The target was a VOC family protein from Pseudomonadota, or possibly one domain of it: MSAIFHLSFPVRDLEEAVRFYTTVLGGVAGRREDLWADVALFGAQLTLQYVPGDVLDPMPRSRHFGATVPWHDWEKLVESLADFVEPPRIDHRGTELEQAKAIVKDPSGNLIELKAYRDTRAVLGELAQ

The starting design was a 63-residue minibinder: MLSERERRERERRRENVEASIDFSRRMLEVLKNSPNRTPGQEVQISISESRLPQLEEYLKELQ

Co-folded model of the target and the binder:
């Protein structure tokens, strides 16, 4: 399964992290071991690594991962979230460049950016999905 | 007419698209069978249902 994007990162509490990525963000639990767990989220495979000593909290803002999702899905998701390091914000409101952004923090300080574009063709051009 | 290199690349793309479809279908199956879904789970269902038809159409182009 070489085409599925994979990301691995440290967490300070494995059960807490699994709950966040599954129940809160809606991911689907995959393999589980004593020291790590997989979660499928946004079409990617995340591996949550129980390595409390590697956790950075606060995480530098430049270190984040996330997804660009359809606008309606962005709205619904951010309405259900808390612990924003960058609260939901809409830039270029009222133009074709209108875009939505938010950065939420997971229980271990990892940063997740959620983005949406009002008109994907205007911003991402033909590179959009 | 595809060259040998182009044929191998097309086959790799087909395999990757098939993997993405399988991954998304498995996610969707689990999520749709989950009772008392959270807003996050509903979002993931919505995304997967939107993405699968696009992947399936692309797979036809690689046949």

The site ran across helical residues T22 to L25 and D73 to S80 of the target, strand residues such as V28, A40 and L41, and loops including the N-terminus and F42. The binder met it with two helices and the loop between them. Every structure and binding effect here was computed, not measured. Each mutant was made from the best design so far, the incumbent, and compared with it.

The first mutant combined G40Y and V43D, and the modelled interaction got much weaker. No reliable binding pose emerged. Both positions lay in the binder's second helix, where G40 had skimmed the target's V24 to G26 and L77, and V43 had rested against its D73, K76 and L77. A tyrosine may have been too big for the glycine's space, while an aspartate would have brought negative charge beside the target's D73. Either could have been enough.

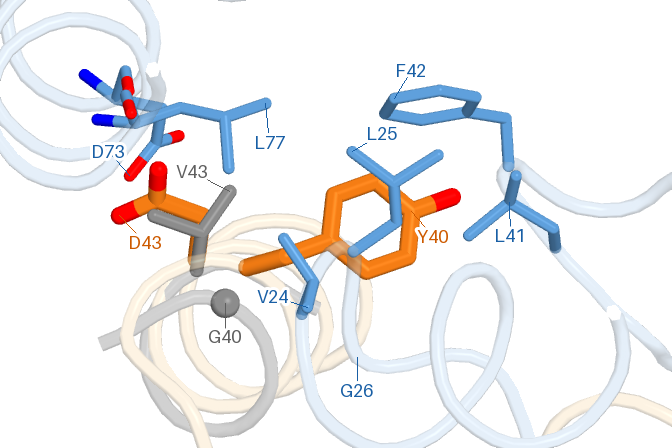
G40Y and V43D laid onto the earlier design's pose near target L25, D73 and L77, with old side chains gray, new ones orange and target residues blue. In every panel, a dashed line is a polar contact in that particular model; some don't hold up in repeat predictions, and the text doesn't count them.

N16H with S46L was predicted to impair binding. In the first helix, N16 had only grazed the target's S2 and A3, whereas histidine settled against both and hydrogen-bonded to the A3 backbone. In the second helix, leucine reached the target's K76 but gave up serine's hydrogen bond to D73. The binder's V43 also lost touch with D73, and its Q44 lost a bond to the target's F42 backbone. Those losses seem to have outweighed the gains.

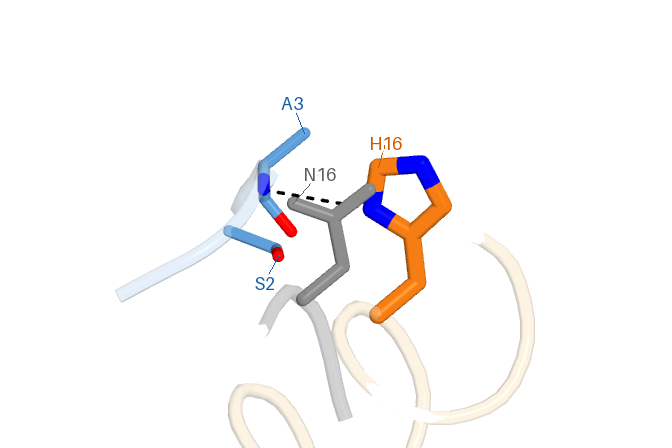
N16H beside target S2 and A3.

Pairing L31Y with G40Y left the design far behind in the prediction, without a dependable pose. The binder's L31, in the first helix, had made a hydrophobic contact with the target's V28, and a larger ring may not have fitted there. G40Y had now appeared in two collapses with different partners, which cast suspicion on it without isolating it.

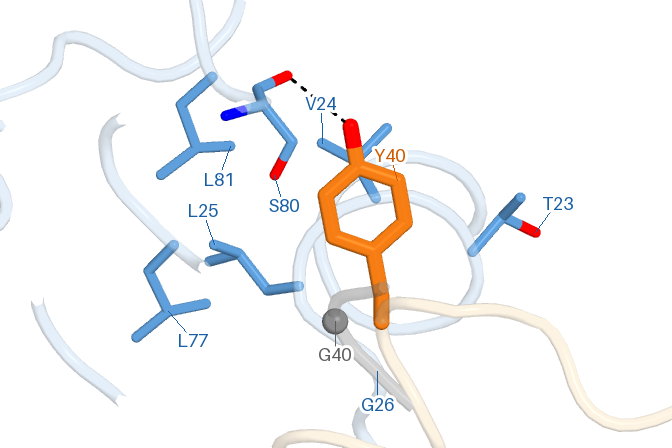
G40Y near target T23 to G26, L77 and S80.

N16D and Q44M together were predicted to be harmless. Aspartate leaned on the target's S2 and bonded to its A3 backbone. In the second helix, methionine kept glutamine's contacts with the target's G26, L41 and F42, but could not reproduce its hydrogen bonds to the backbone of L25 and F42. The binder's I47 also slipped off F42. Either the new bond made up for the losses, or filling the space at position 44 mattered more than bonding from it.

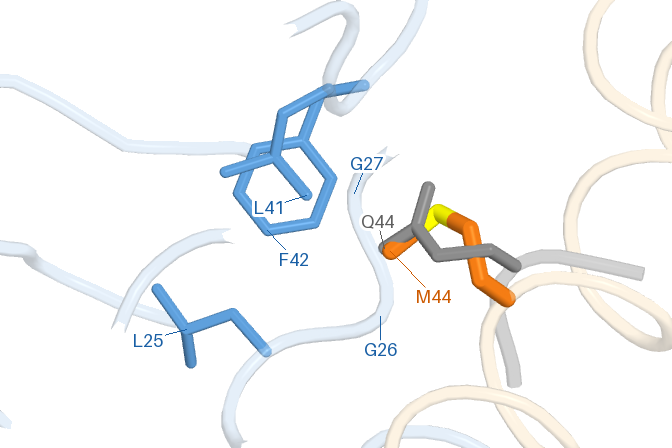
Q44M among target L25, G26, L41 and F42.

With N16I and I47Y, the modelled interaction got weaker. Isoleucine at 16 merely brushed the target's A3, much as asparagine had. The binder's I47, in the second helix, had nestled against the target's F42, V69 and D73, and tyrosine kept F42 and V69 but lost D73. A compact, branched side chain may suit that spot better than a long ring, though both edits could have contributed.

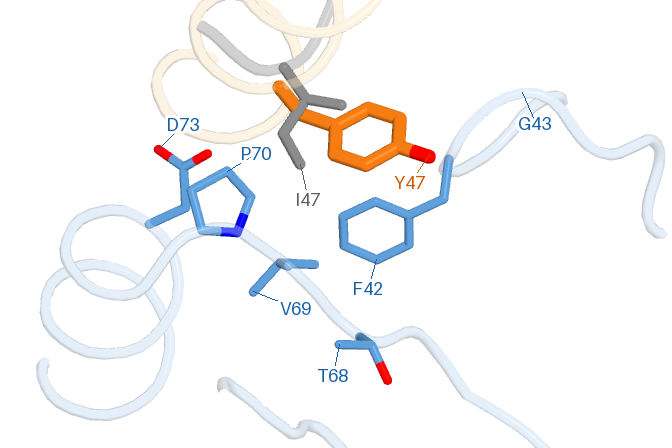
I47Y near target F42, V69 and D73.

F23L plus R51K came out level in the prediction. From the first helix, F23 had spread across the target's I4, A40, G43 and A44. The smaller leucine reached only I4 and G43, but that hydrophobic contact apparently sufficed. Position 51, in the second helix, made no lasting contact with the target as either arginine or lysine.

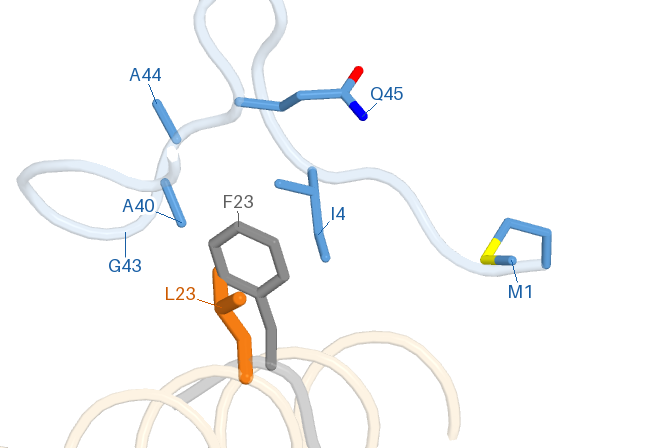
F23L near target I4, A40, G43 and A44.

The second-helix edits E42D and S46D were predicted to be harmful. Where E42 had hardly reached the target's K76, aspartate formed a salt bridge with it. D46 found a hydrogen bond to the target's H72, but lost serine's bond to D73 and put a negative charge next to that acid. The binder's Q44 also let go of the target's L25 backbone. Repulsion and the lost bonds plausibly cost more than the new pairings returned.

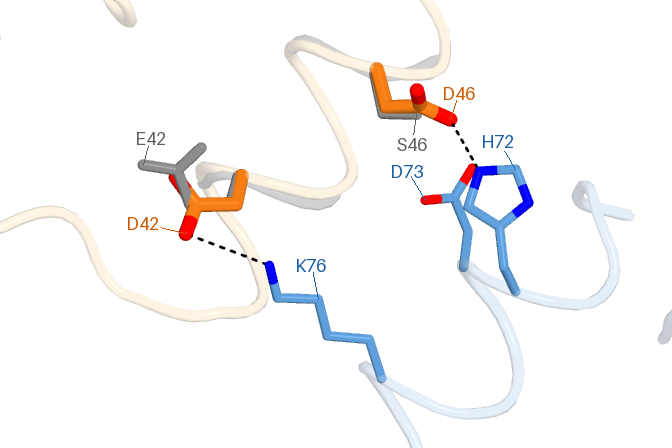
S46D and E42D facing target H72, D73 and K76.

Combining V30T with Q44M left the modelled interaction about as strong as before. Threonine, similar in shape to valine, preserved the first helix's contact with the target's V28. Methionine again sat against the target's G26, L41 and F42 without the backbone bonds, and the binder's I47 again lost F42. With no new bond to compensate this time, the result suggested that glutamine's bonds were dispensable.

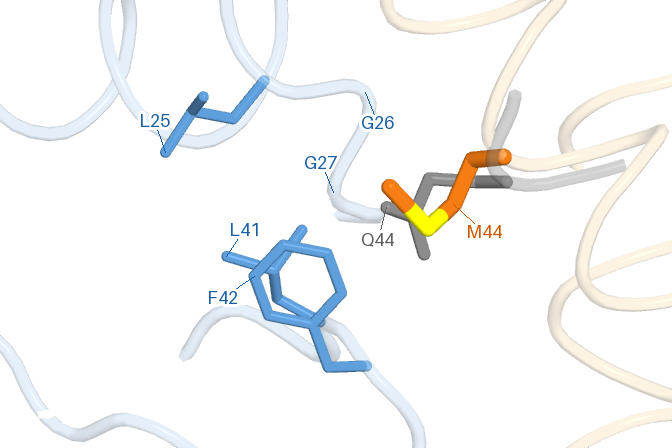
Q44M beside target G26, L41 and F42.

N16D with S46K was predicted to impair binding severely, and the mutant could not be placed on the target with any certainty. N16D had been tolerated earlier, so lysine was the likelier cause. A positive charge near the target's D73 looks attractive on paper, but the long side chain may have been unable to replace serine's short hydrogen bond, and the target's own K76 lay nearby.

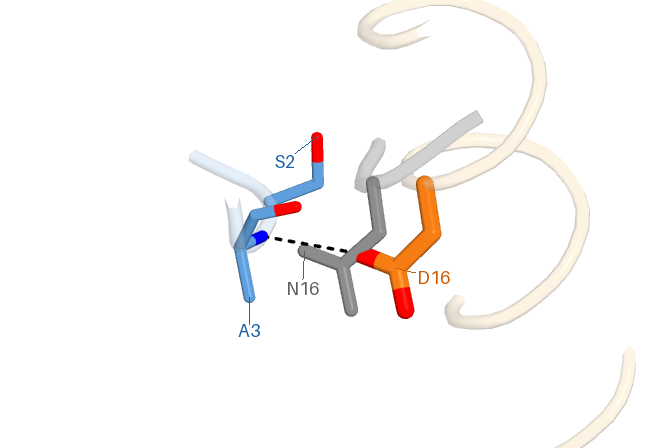
N16D next to target S2 and A3.

Under F23Y and G40Y, the modelled interaction weakened drastically, leaving no credible pose. Tyrosine at 23 added a hydroxyl to a ring that had lain against the target's nonpolar I4, A40 and A44. However, every mutant carrying G40Y had lost its pose, so crowding near the target's V24 to G26 could have explained this result alone.

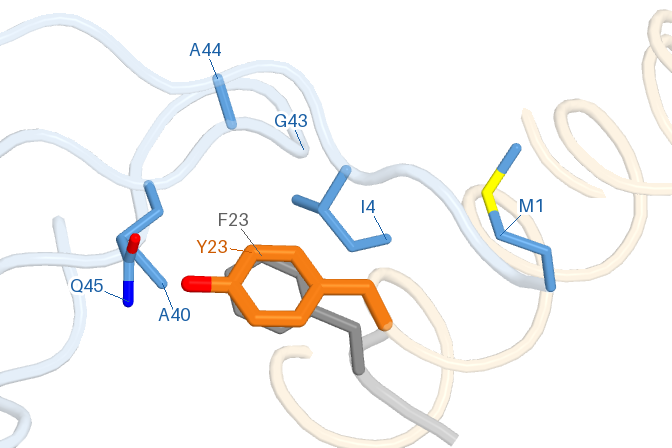
F23Y near target I4, A40, G43 and A44.

F23Y paired with S46P also came out far behind in the prediction, with no trustworthy pose. Proline removed the hydroxyl that had bonded to the target's D73, and it tends to kink a helix because it lacks a backbone NH. With so disruptive a partner, the effect of F23Y itself remained unclear.

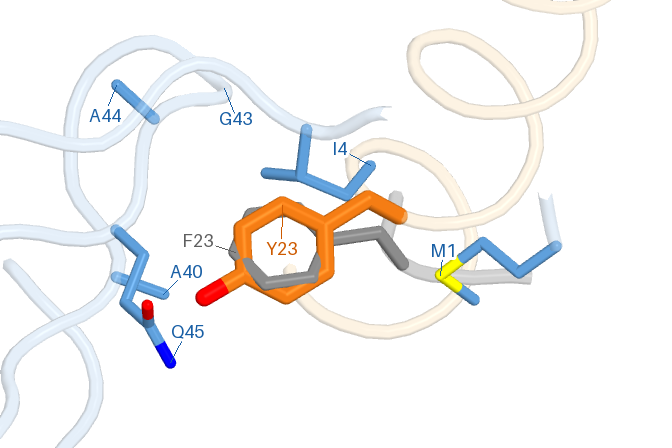
F23Y with target M1, I4, A40 and G43 to Q45.

S20Q and P39K were predicted to improve binding, and this mutant became the incumbent. In the first helix, S20 had lightly touched the target's I4, and glutamine extended that glancing contact to A3. At the start of the second helix, lysine lay against the target's S80 just as proline had. The binder's M27, meanwhile, lost contact with the target's V28. These small shifts did not explain the gain or show which edit produced it.

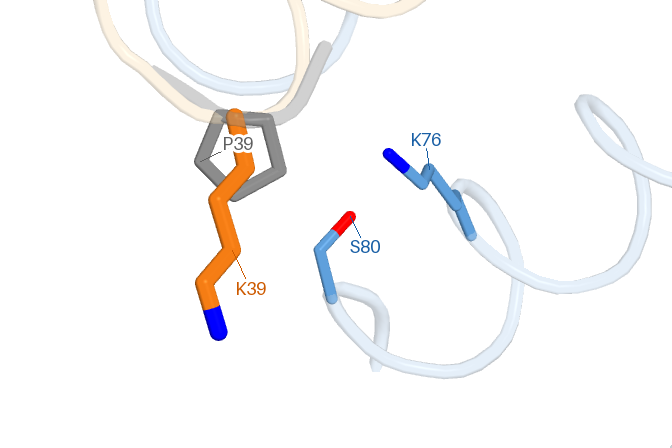
P39K near target K76 and S80.

On that new background, F23H with Q44M was predicted to be harmful. Histidine kept only the target's I4 and G43 from phenylalanine's patch. Methionine held its usual contacts and lost the bond to the target's L25 backbone, while the binder's I47 left F42 and its M27 regained V28. Q44M had been tolerated twice, and leucine at 23 had managed with the same reduced contacts, so histidine's polarity was a reasonable suspect.

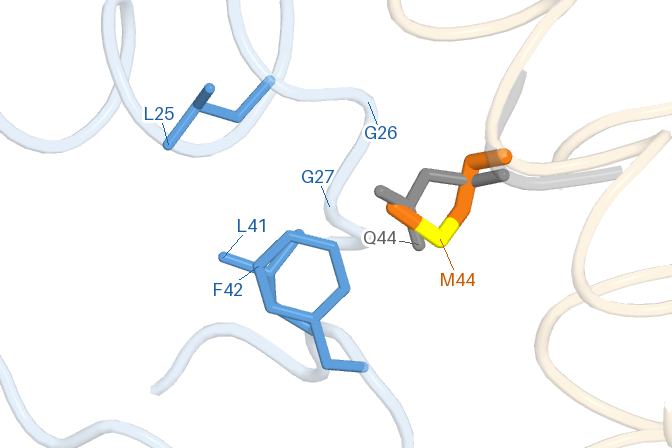
Q44M near target L25, G26, L41 and F42.

E15L and Q44F made the modelled interaction far weaker, and no convincing pose remained. In the first helix, E15 had shared a backbone hydrogen bond with the target's S2. At 44, flexible glutamine and methionine had both fitted against the target's G26, L41 and F42, so a broad, rigid ring may have been too much for the space. A contribution from E15L could not be excluded.

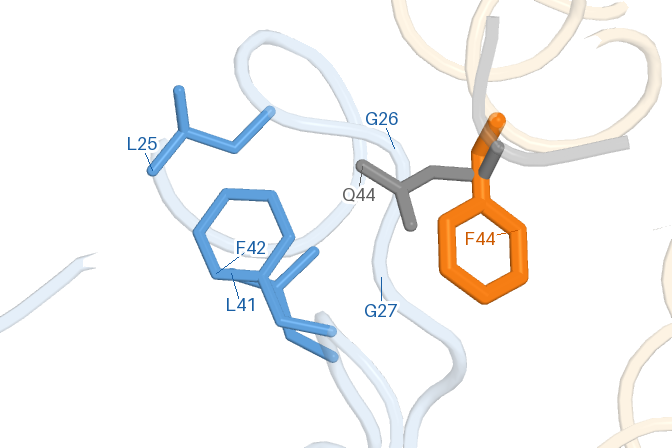
Q44F among target L25, G26, L41 and F42.

T38K with S50Y came out behind in the prediction. From the connecting loop, T38 had pressed against the target's T23 and hydrogen-bonded to its backbone, whereas lysine scarcely reached it. In the second helix, tyrosine turned serine's faint contact with the target's P70 into a firm one, and the binder's Q20 gained a bond to the target's G43 backbone. Those additions apparently could not make up for loosening the loop.

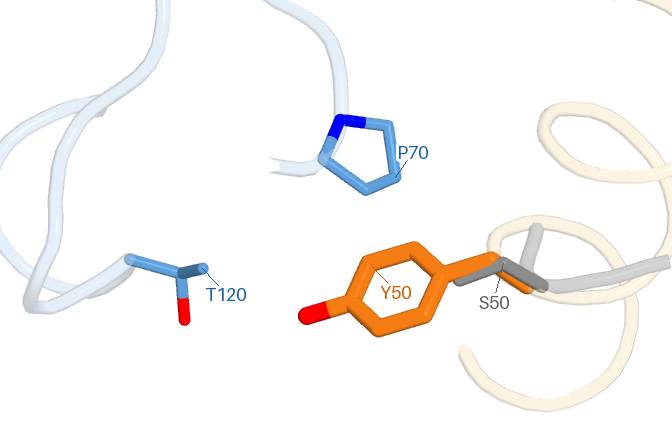
S50Y near target P70 and T120.

M27A together with Y58R was predicted to be helpful, and both edits were kept. In the incumbent's first helix, M27 had lain against the target's A40 and L41, while the much smaller alanine touched V28 instead. Position 58, far along the second helix, had no persistent target contact before or after. Less bulk may have let the first helix seat better, or arginine may have acted through the binder's fold or charge, but the contacts could not settle it.

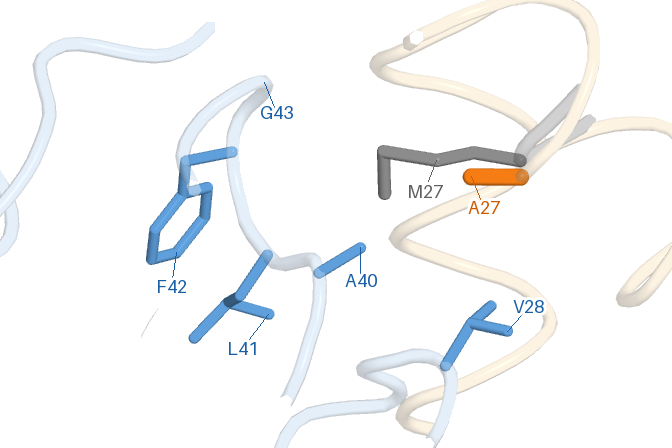
M27A near target V28, A40 and L41.

The best design overall carried S20Q, M27A, P39K and Y58R. It came out far ahead of the start in the prediction, with a confidently modelled interface.

Its sequence was: MLSERERRERERRRENVEAQIDFSRRALEVLKNSPNRTKGQEVQISISESRLPQLEERLKELQ

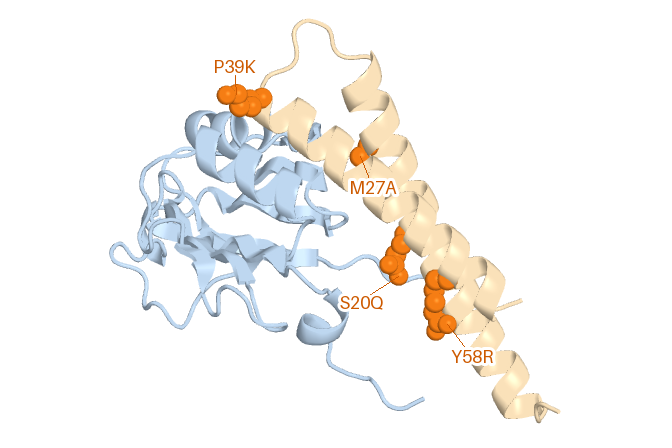
The final complex, with the target pale blue, the binder pale orange and side chains that differ from the start as orange spheres.

For this target, the predictions favored a mostly nonpolar face on the binder's first helix: phenylalanine or leucine at 23 against the target's I4 and G43, and A27, V30 and L31 around its V28, with threonine tolerated at 30. In the loop, they favored T38 bonding to the target's T23 backbone. The second helix did best with glycine at 40, valine at 43 against the target's K76 and L77, flexible glutamine or methionine at 44 beside its L41 and F42, serine at 46 bonding to its D73, and isoleucine at 47 against its F42 and V69. The binder's Q20 and K39, like A27 and R58, earned their places only as a pair.

Since edits always came in twos, the warnings are inferences too. The predictions argued most consistently against tyrosine at the binder's position 40 and against replacing S46, whether with a hydrophobic residue, a charge of either sign or proline. More tentatively, they disfavored polar rings at 23, aromatic bulk at 31, 44 and 47, lysine at 38, and acids facing the target's D73.